Interviewer: What chemical problem does this site pose?

Designer: The target is the UPF0223 protein lwe1035 from Listeria welshimeri serovar 6b. Its site joins an N-terminal loop, with exposed backbone and tyrosines, to a helix mixing nonpolar side chains with glutamates. A binder has to cover the greasy parts while compensating the polar groups it takes away from water.

Interviewer: Here is the target sequence: MEYSYPLNPDWTTEEMTIVVQFLEAIERAYEKGIDTVELKDKYKEFKQVVPAKGEEKRIGIDFEKASGYSAYKVMQLVKNATTSKIKMQP

And here is the starting design, a 91-residue minibinder: NSELETEEEKRRRVENINEVASKVRQVRRTAKREGVDKAHEKMPEMYEALKKAGLPEERKKLARENLENILKAGGSEKSQKLIKKYIRLLR

This is the structural model for those sequences.
């Protein structure tokens, strides 16, 4: 299914790319899994672009509506992770 | 007009990033669902989308990272060679 990432047009191209990299990391967590350190690093960069929790929540909700993937649930798993890989269950 | 970018130009940047990302996502998901050997068949469309966008460094990096992850999944020698070709084209 085709969908678009919920990008803010006022971001620079670099900022948009950082947000896309994070949302692609969320997709990978649902698909084949992603390295825990890699996902944490992508989230850290994402938070530099989107420091406000309200905006982060709106992006996550819009992305979940489009993709079916919950960035919130993925990041909750990361916070509790003791493993080297994050893989969301079906 | 002192603005660096019009609203239409901003929307076009969003559209271009999403078009490239969609083609990269299709390659990645084809690799998962149908295997690496099938995924390489979608790489020409991905590369054409990047060329249409002007091969910007940030978008090339996104595509390279996804192709490198696909290589980790294996595949035939022919598919791996083609994936490596596209990784080189995106450097």
């Amino acid at each position: 299914m085709e969908y678009s990432y919920p990008l803010n047009p006022d971001w620079t191209t670099e900022e948009m790319t950082i947000v896309v990299q994070f949302l692609e990391a969320i997709e990978r967590a649902y698909e084949k899994g992603i390295d825990t350190v890699e996902l944490k690093d992508k989230y850290k960069e994402f938070k530099q672009v989107v420091p406000a929790k309200g905006e982060e929540k709106r992006i996550g909700i819009d992305f979940e509506k489009a993709s079916g993937y919950s960035a919130y649930k993925v990041m909750q798993l990361v916070k509790n992770a003791t493993t080297s890989k994050i893989k969301m269950q079906p | 007009n002192s603005e660096l970018e019009t609203e239409e130009e901003k929307r076009r940047r969003v559209e271009n990033i999403n078009e490239v990302a969609s083609k990269v996502r299709q390659v990645r998901r084809t690799a998962k669902r149908e295997g690496v050997d099938k995924a390489h068949e979608k790489m020409p469309e991905m590369y054409e989308a990047l060329k249409k966008a002007g091969l910007p460094e940030e978008r090339k990096k996104l595509a390279r990272e996804n192709l490198e992850n696909i290589l980790k999944a294996g595949g035939s020698e022919k598919s791996q060679k083609l994936i490596k070709k596209y990784i080189r084209l995106l450097r």

How should we read the comparisons?

Designer: All structures and binding outcomes here are predicted by a model, with no experimental measurement behind them. Each trial alters the parent, meaning the best design so far.

Interviewer: What does L62M do in the binder's third helix?

Designer: It is predicted to be harmless but no improvement, so leucine stays. L62 lies against target T17, V20 and Q21, while methionine touches Q21 and E24, apparently an even trade.

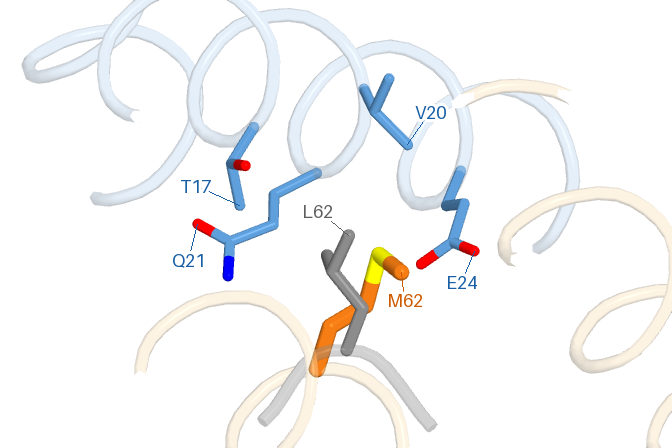
L62M is shown near target T17, V20, Q21 and E24, with the old side chain gray, the new one orange and target residues blue. Throughout, dashed lines are the polar contacts of just the one model drawn; the text counts only contacts that most of the models share.

Interviewer: And N18T, in the first helix?

Designer: That variant is predicted to bind worse and is dropped. Asparagine rests against target S4 and Y5 and hydrogen-bonds to the Y5 backbone. Threonine keeps only the S4 contact, probably because its hydroxyl cannot reach as far as the amide.

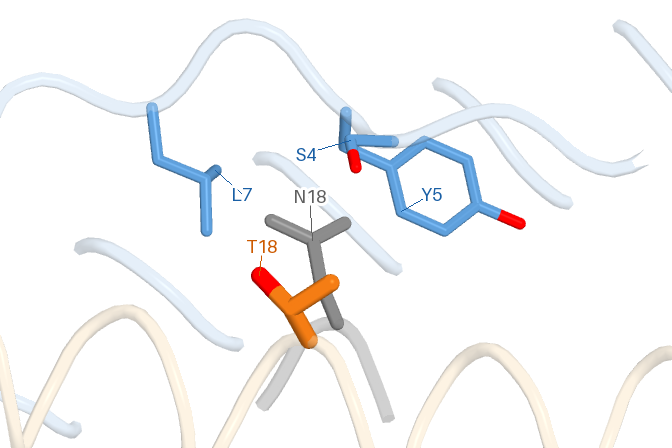
N18T is shown with target S4, Y5 and L7.

Interviewer: What about N18H+A73D?

Designer: The pair is predicted to be harmful, so neither is kept. Histidine retains asparagine's contacts and adds target L7. In the third helix, aspartate forms a salt bridge with target K32, which alanine only grazes. Binder L62 loses target T17, but the contacts do not clearly explain the result or single out either change.

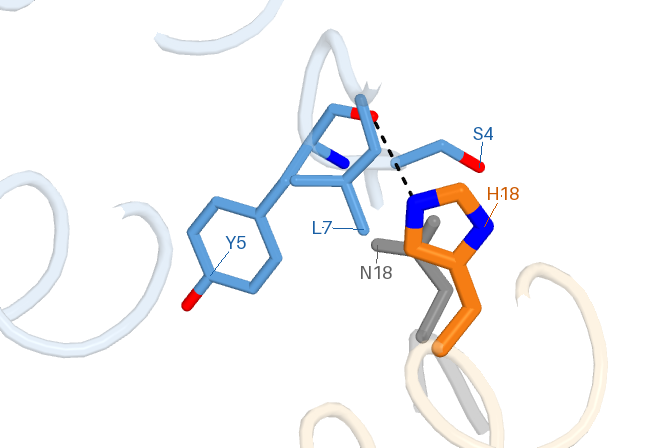
N18H appears beside target S4, Y5 and L7.

Interviewer: How does K32V fare, late in the first helix?

Designer: It is predicted to bind better and becomes the parent. The binder's lysine touches target E31 and K32 and hydrogen-bonds to the E31 backbone. Valine simply leans on target K32, so the gain may come from keeping that contact with a compact side chain and no positive charge.

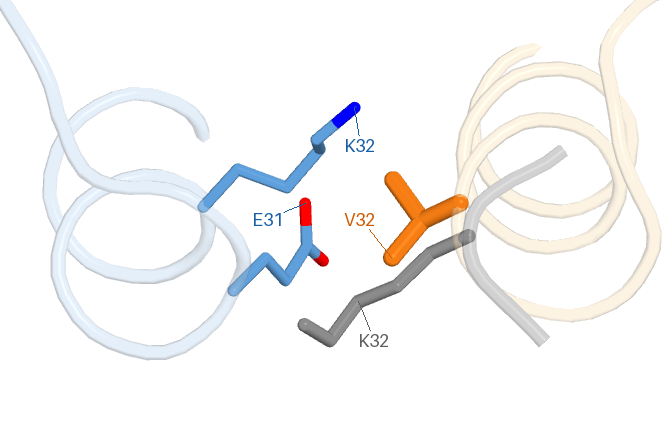
K32V is shown with target E31 and K32.

Interviewer: And R29M, a turn earlier?

Designer: Predicted binding is about the same, and arginine stays. It hydrogen-bonds to target Y3 and Y69 and pairs with E31, whereas methionine only rests against E31. The contacts do not explain why that loss is tolerated.

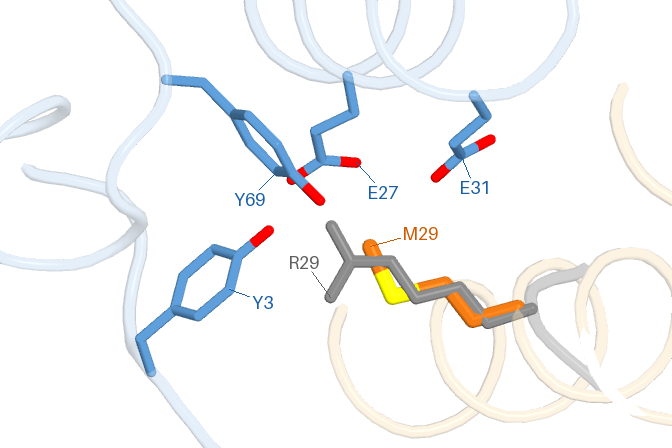
R29M sits among target Y3, E27, E31 and Y69.

Interviewer: What happens with N18H+L62F?

Designer: This combination is predicted to bind worse, leaving the parent in place. Histidine again adds target L7 to asparagine's contacts. Phenylalanine leaves leucine's patch of target T17, V20 and Q21 for E24 and R28. Both histidine variants fare poorly, which casts suspicion on N18H without isolating it.

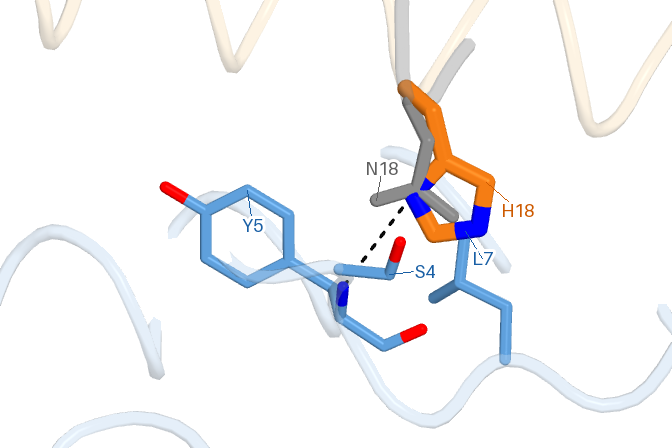
N18H is drawn against target S4, Y5 and L7.

Interviewer: What about R28K, in the first helix?

Designer: It is predicted to be harmful and is set aside. The binder's arginine forms salt bridges with target E27 and E31 and lies against the target's own R28. Lysine hardly reaches E31, suggesting that arginine's length and broad guanidinium group matter beyond its charge.

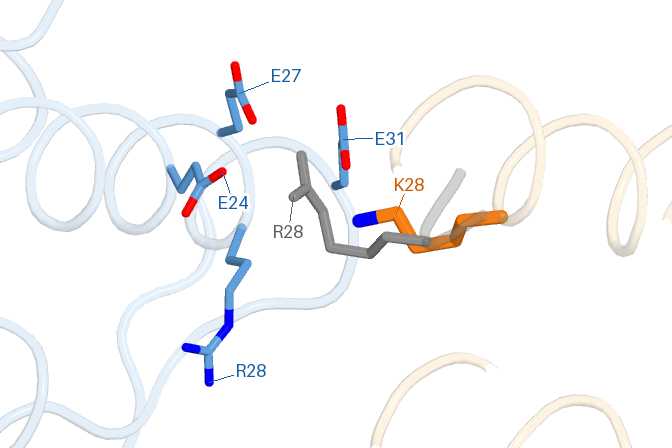
R28K is shown with target E24, E27, R28 and E31.

Interviewer: And R25P, in the same helix?

Designer: That design is predicted to bind far worse, so R25 stays. Arginine pairs with target E2, lies against Y3, and hydrogen-bonds to Y5 and the Y3 backbone. Proline merely touches Y5 and, lacking a backbone NH, may also disturb the helix.

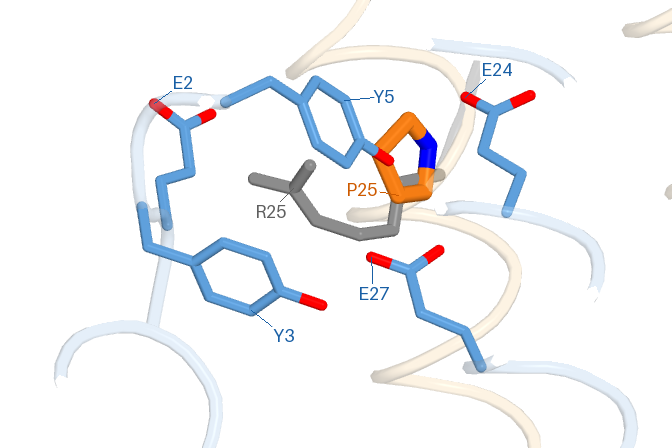
R25P appears with target E2, Y3, Y5, E24 and E27.

Interviewer: What does E65A do in the third helix?

Designer: The change is predicted to be harmless, though it is not adopted. Glutamate hydrogen-bonds to target Q21 and pairs with K42, but also sits near the negative E38. Alanine makes no lasting contact, so attraction and repulsion may roughly cancel here.

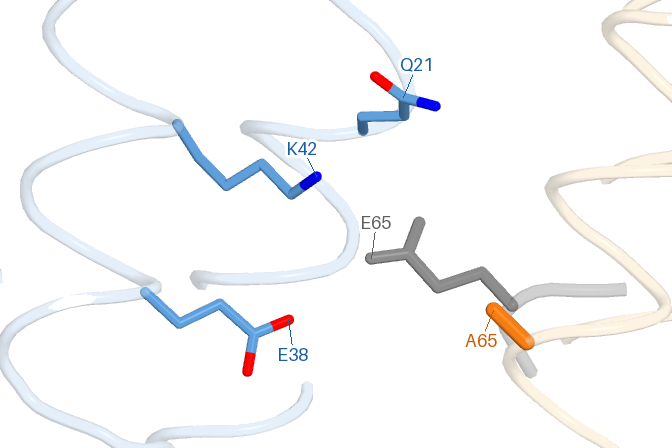
E65A is shown with target Q21, E38 and K42.

Interviewer: And V32E+E65S?

Designer: Together they are predicted to bind about as well as the parent, which stays. Like valine, glutamate touches target K32, though it brings negative charge near target E31. Serine gives up the contacts of binder E65, much as alanine does.

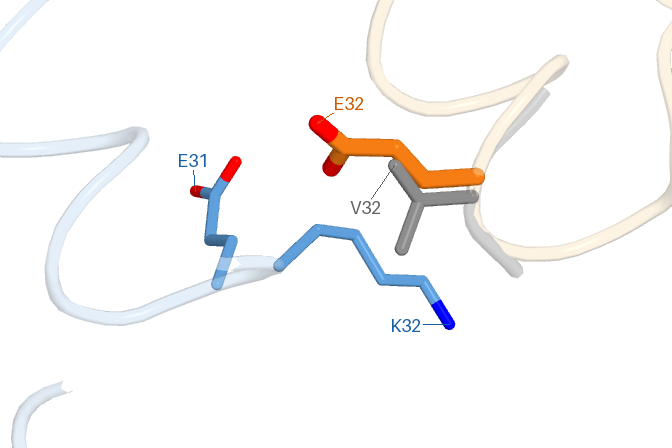
V32E is drawn beside target E31 and K32.

Interviewer: How about N66R, in the third helix?

Designer: It is predicted to bind worse and is not kept. Asparagine only brushes target E24 in this parent. Arginine makes a salt bridge there but also approaches target R28, and that repulsion may outweigh the new pairing.

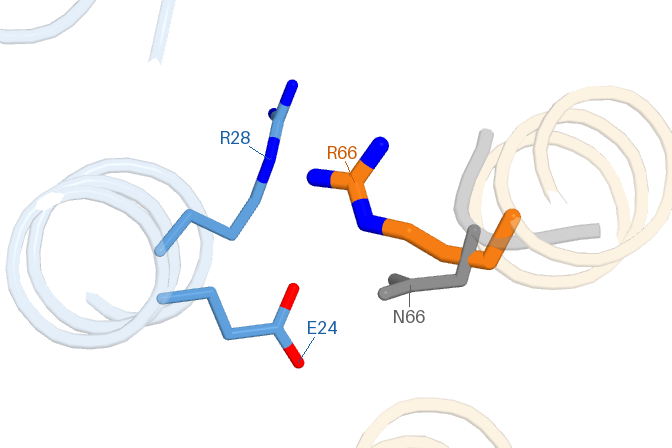
N66R is shown with target E24 and R28.

Interviewer: What comes of I17V+L62F, spanning the first and third helices?

Designer: The pair is predicted to be helpful, and both enter the parent. Binder position 17 shifts from target M16 and T17 to L7 and M16. Phenylalanine keeps leucine's contacts with target V20 and Q21 and trades T17 for E24, which binder R28 now also pairs with. The ring sits differently than it does alongside N18H, so its value may depend on context, and neither change can take sole credit.

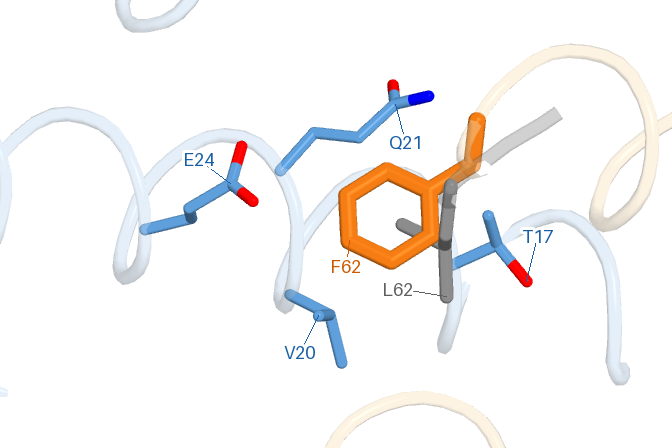
L62F appears with target T17, V20, Q21 and E24.

Interviewer: And E3D, in the binder's opening loop?

Designer: It is predicted to be harmless, and the parent is unchanged. Neither acidic side chain holds a steady contact with the target.

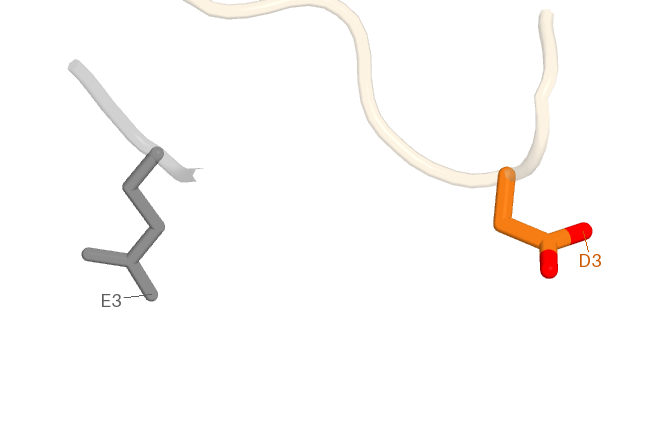
E3D is shown with the old binder laid onto the new pose and no target residue close enough to draw.

Interviewer: What about R25H+E58M?

Designer: This variant is predicted to bind far worse and is discarded. Binder R25 hydrogen-bonds to target Y5 and the Y3 backbone and, in this parent, pairs with E27. Histidine only skims those residues. In the third helix, methionine keeps glutamate's contact with target E14 and swaps T17 for I18. Losing arginine is the likelier cause, though this trial cannot separate the two.

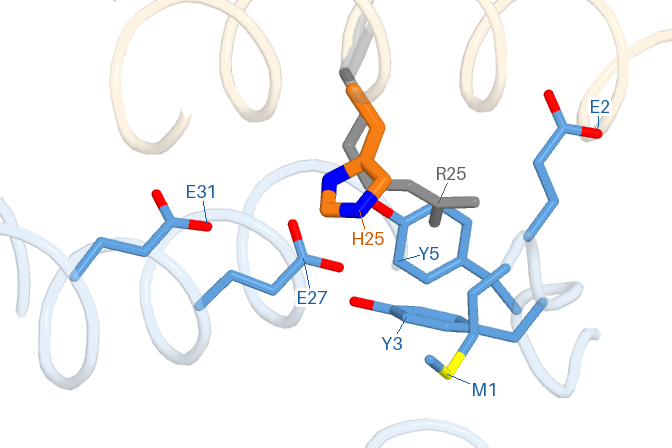
R25H is shown among target M1, E2, Y3, Y5, E27 and E31.

Interviewer: How does A39M fare, in the second helix?

Designer: It is predicted to be harmful, so alanine remains. Neither residue has a steady target contact, yet binder R25 loses target E27, and binder E58 loses target E14 and T17. The added bulk may shift the binder's helices, an indirect effect that the contacts cannot confirm.

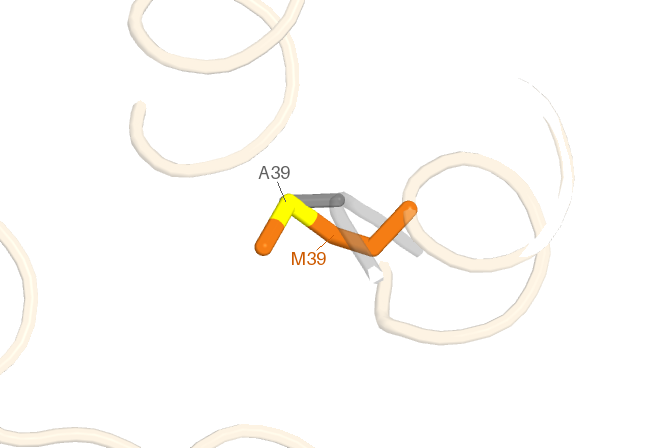
A39M is shown with no target residue near enough to draw.

Interviewer: And R25M?

Designer: Predicted binding is far worse, and the change is dropped. The binder adopts a different pose, with methionine against target Y5, V20 and E24. A long, flexible side chain seems insufficient without arginine's hydrogen bonds and charge.

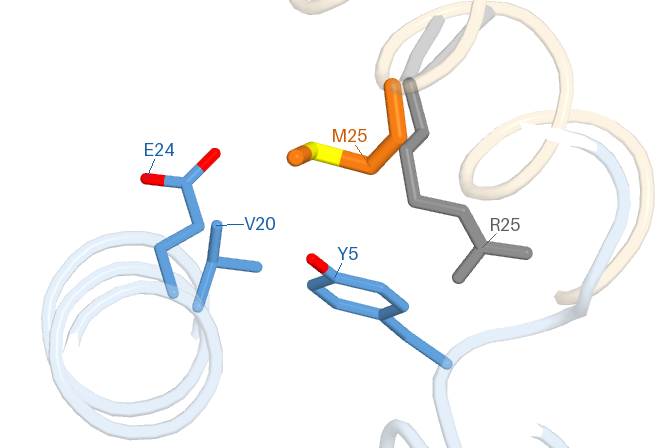
R25M appears with target Y5, V20 and E24, with the old binder laid onto the new pose.

Interviewer: What about R25W?

Designer: It too is predicted to bind far worse, so arginine stays. The binder cannot be placed reliably on the target, leaving no new contacts to interpret. Presumably the bulky ring cannot reproduce arginine's polar network with target Y3, Y5 and E27.

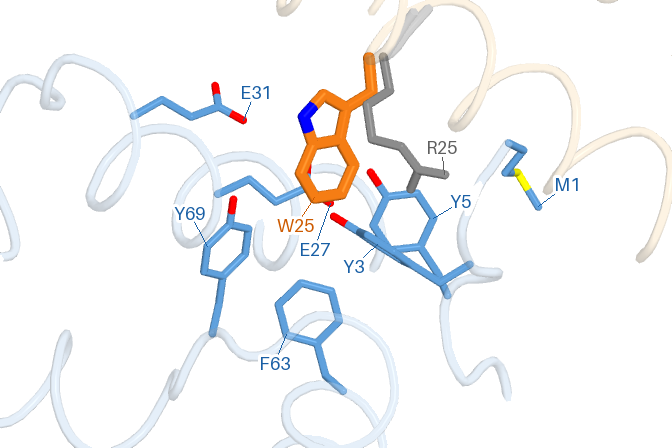
The R25W variant is laid onto the earlier design's pose, beside target M1, Y3, Y5, E27, E31, F63 and Y69.

Interviewer: What does R59L do in the third helix?

Designer: It is predicted to bind better and is carried forward. Both side chains lie against target T13 and T17, and arginine has no salt bridge there in the parent. Leucine may cover the same surface without the cost of partly burying a charge. Elsewhere, binder R13 settles against target T13 and binder R29 gains a hydrogen bond to target Y69.

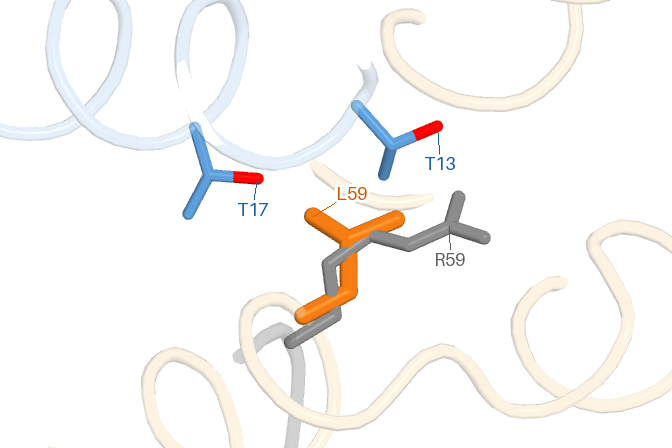
R59L is shown with target T13 and T17.

Interviewer: And R13F, in the first helix?

Designer: It is predicted to be harmless, with no gain, so the parent stands. Phenylalanine keeps arginine's contact with target T13 and M16 but loses its hydrogen bonds to the P9 and W11 backbone. Nonpolar contact may make up the difference.

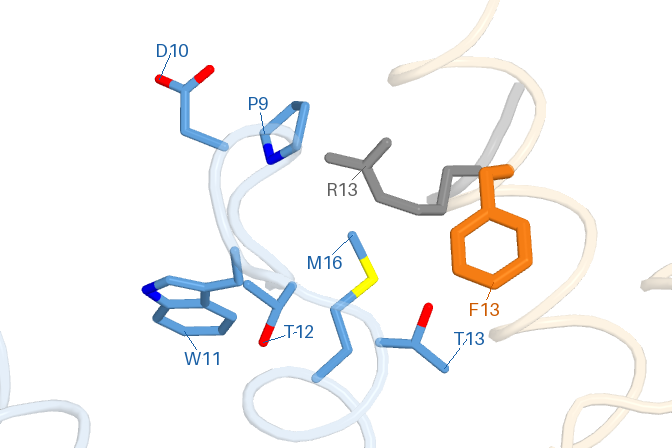
R13F is drawn with target P9, D10, W11, T12, T13 and M16.

Interviewer: Which design comes out best overall?

Designer: The one carrying I17V+K32V+R59L+L62F, which is predicted to bind far better than the start, with a confidently modelled interface. Its sequence is: NSELETEEEKRRRVENVNEVASKVRQVRRTAVREGVDKAHEKMPEMYEALKKAGLPEELKKFARENLENILKAGGSEKSQKLIKKYIRLLR

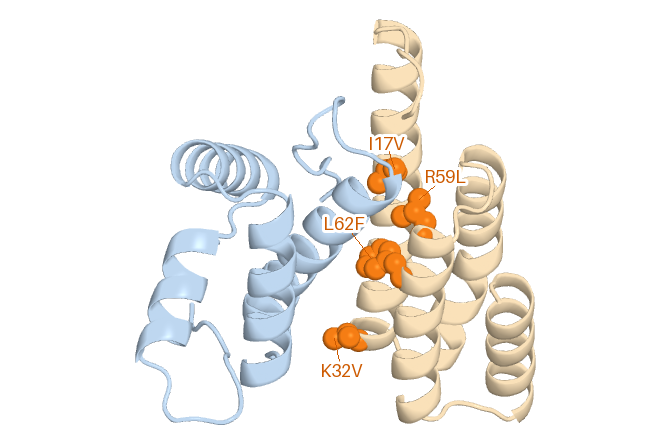
The whole final complex has the target in pale blue, the binder in pale orange and the side chains that differ from the start as orange spheres.

Interviewer: So what does this target want from a binder?

Designer: The predictions favor well-placed polar groups along the binder's first helix. Foremost is R25, which ties the target's Y3 and Y5 loop to nearby glutamates. Binder R28 needs arginine's reach toward target E24, E27 and E31, and binder N18 supplies an amide for the target's Y5 backbone.

Around these, they favor nonpolar side chains: V32 against target K32, L59 on target T13 and T17, and, as a pair, V17 on target L7 and M16 with F62 over target V20, Q21 and E24. Binder positions 3, 13, 29 and 65 tolerate the substitutions tried. The predictions argue against replacing R25, putting lysine at 28 or threonine at 18, enlarging A39 to methionine, and placing arginine at 66, close to the target's R28.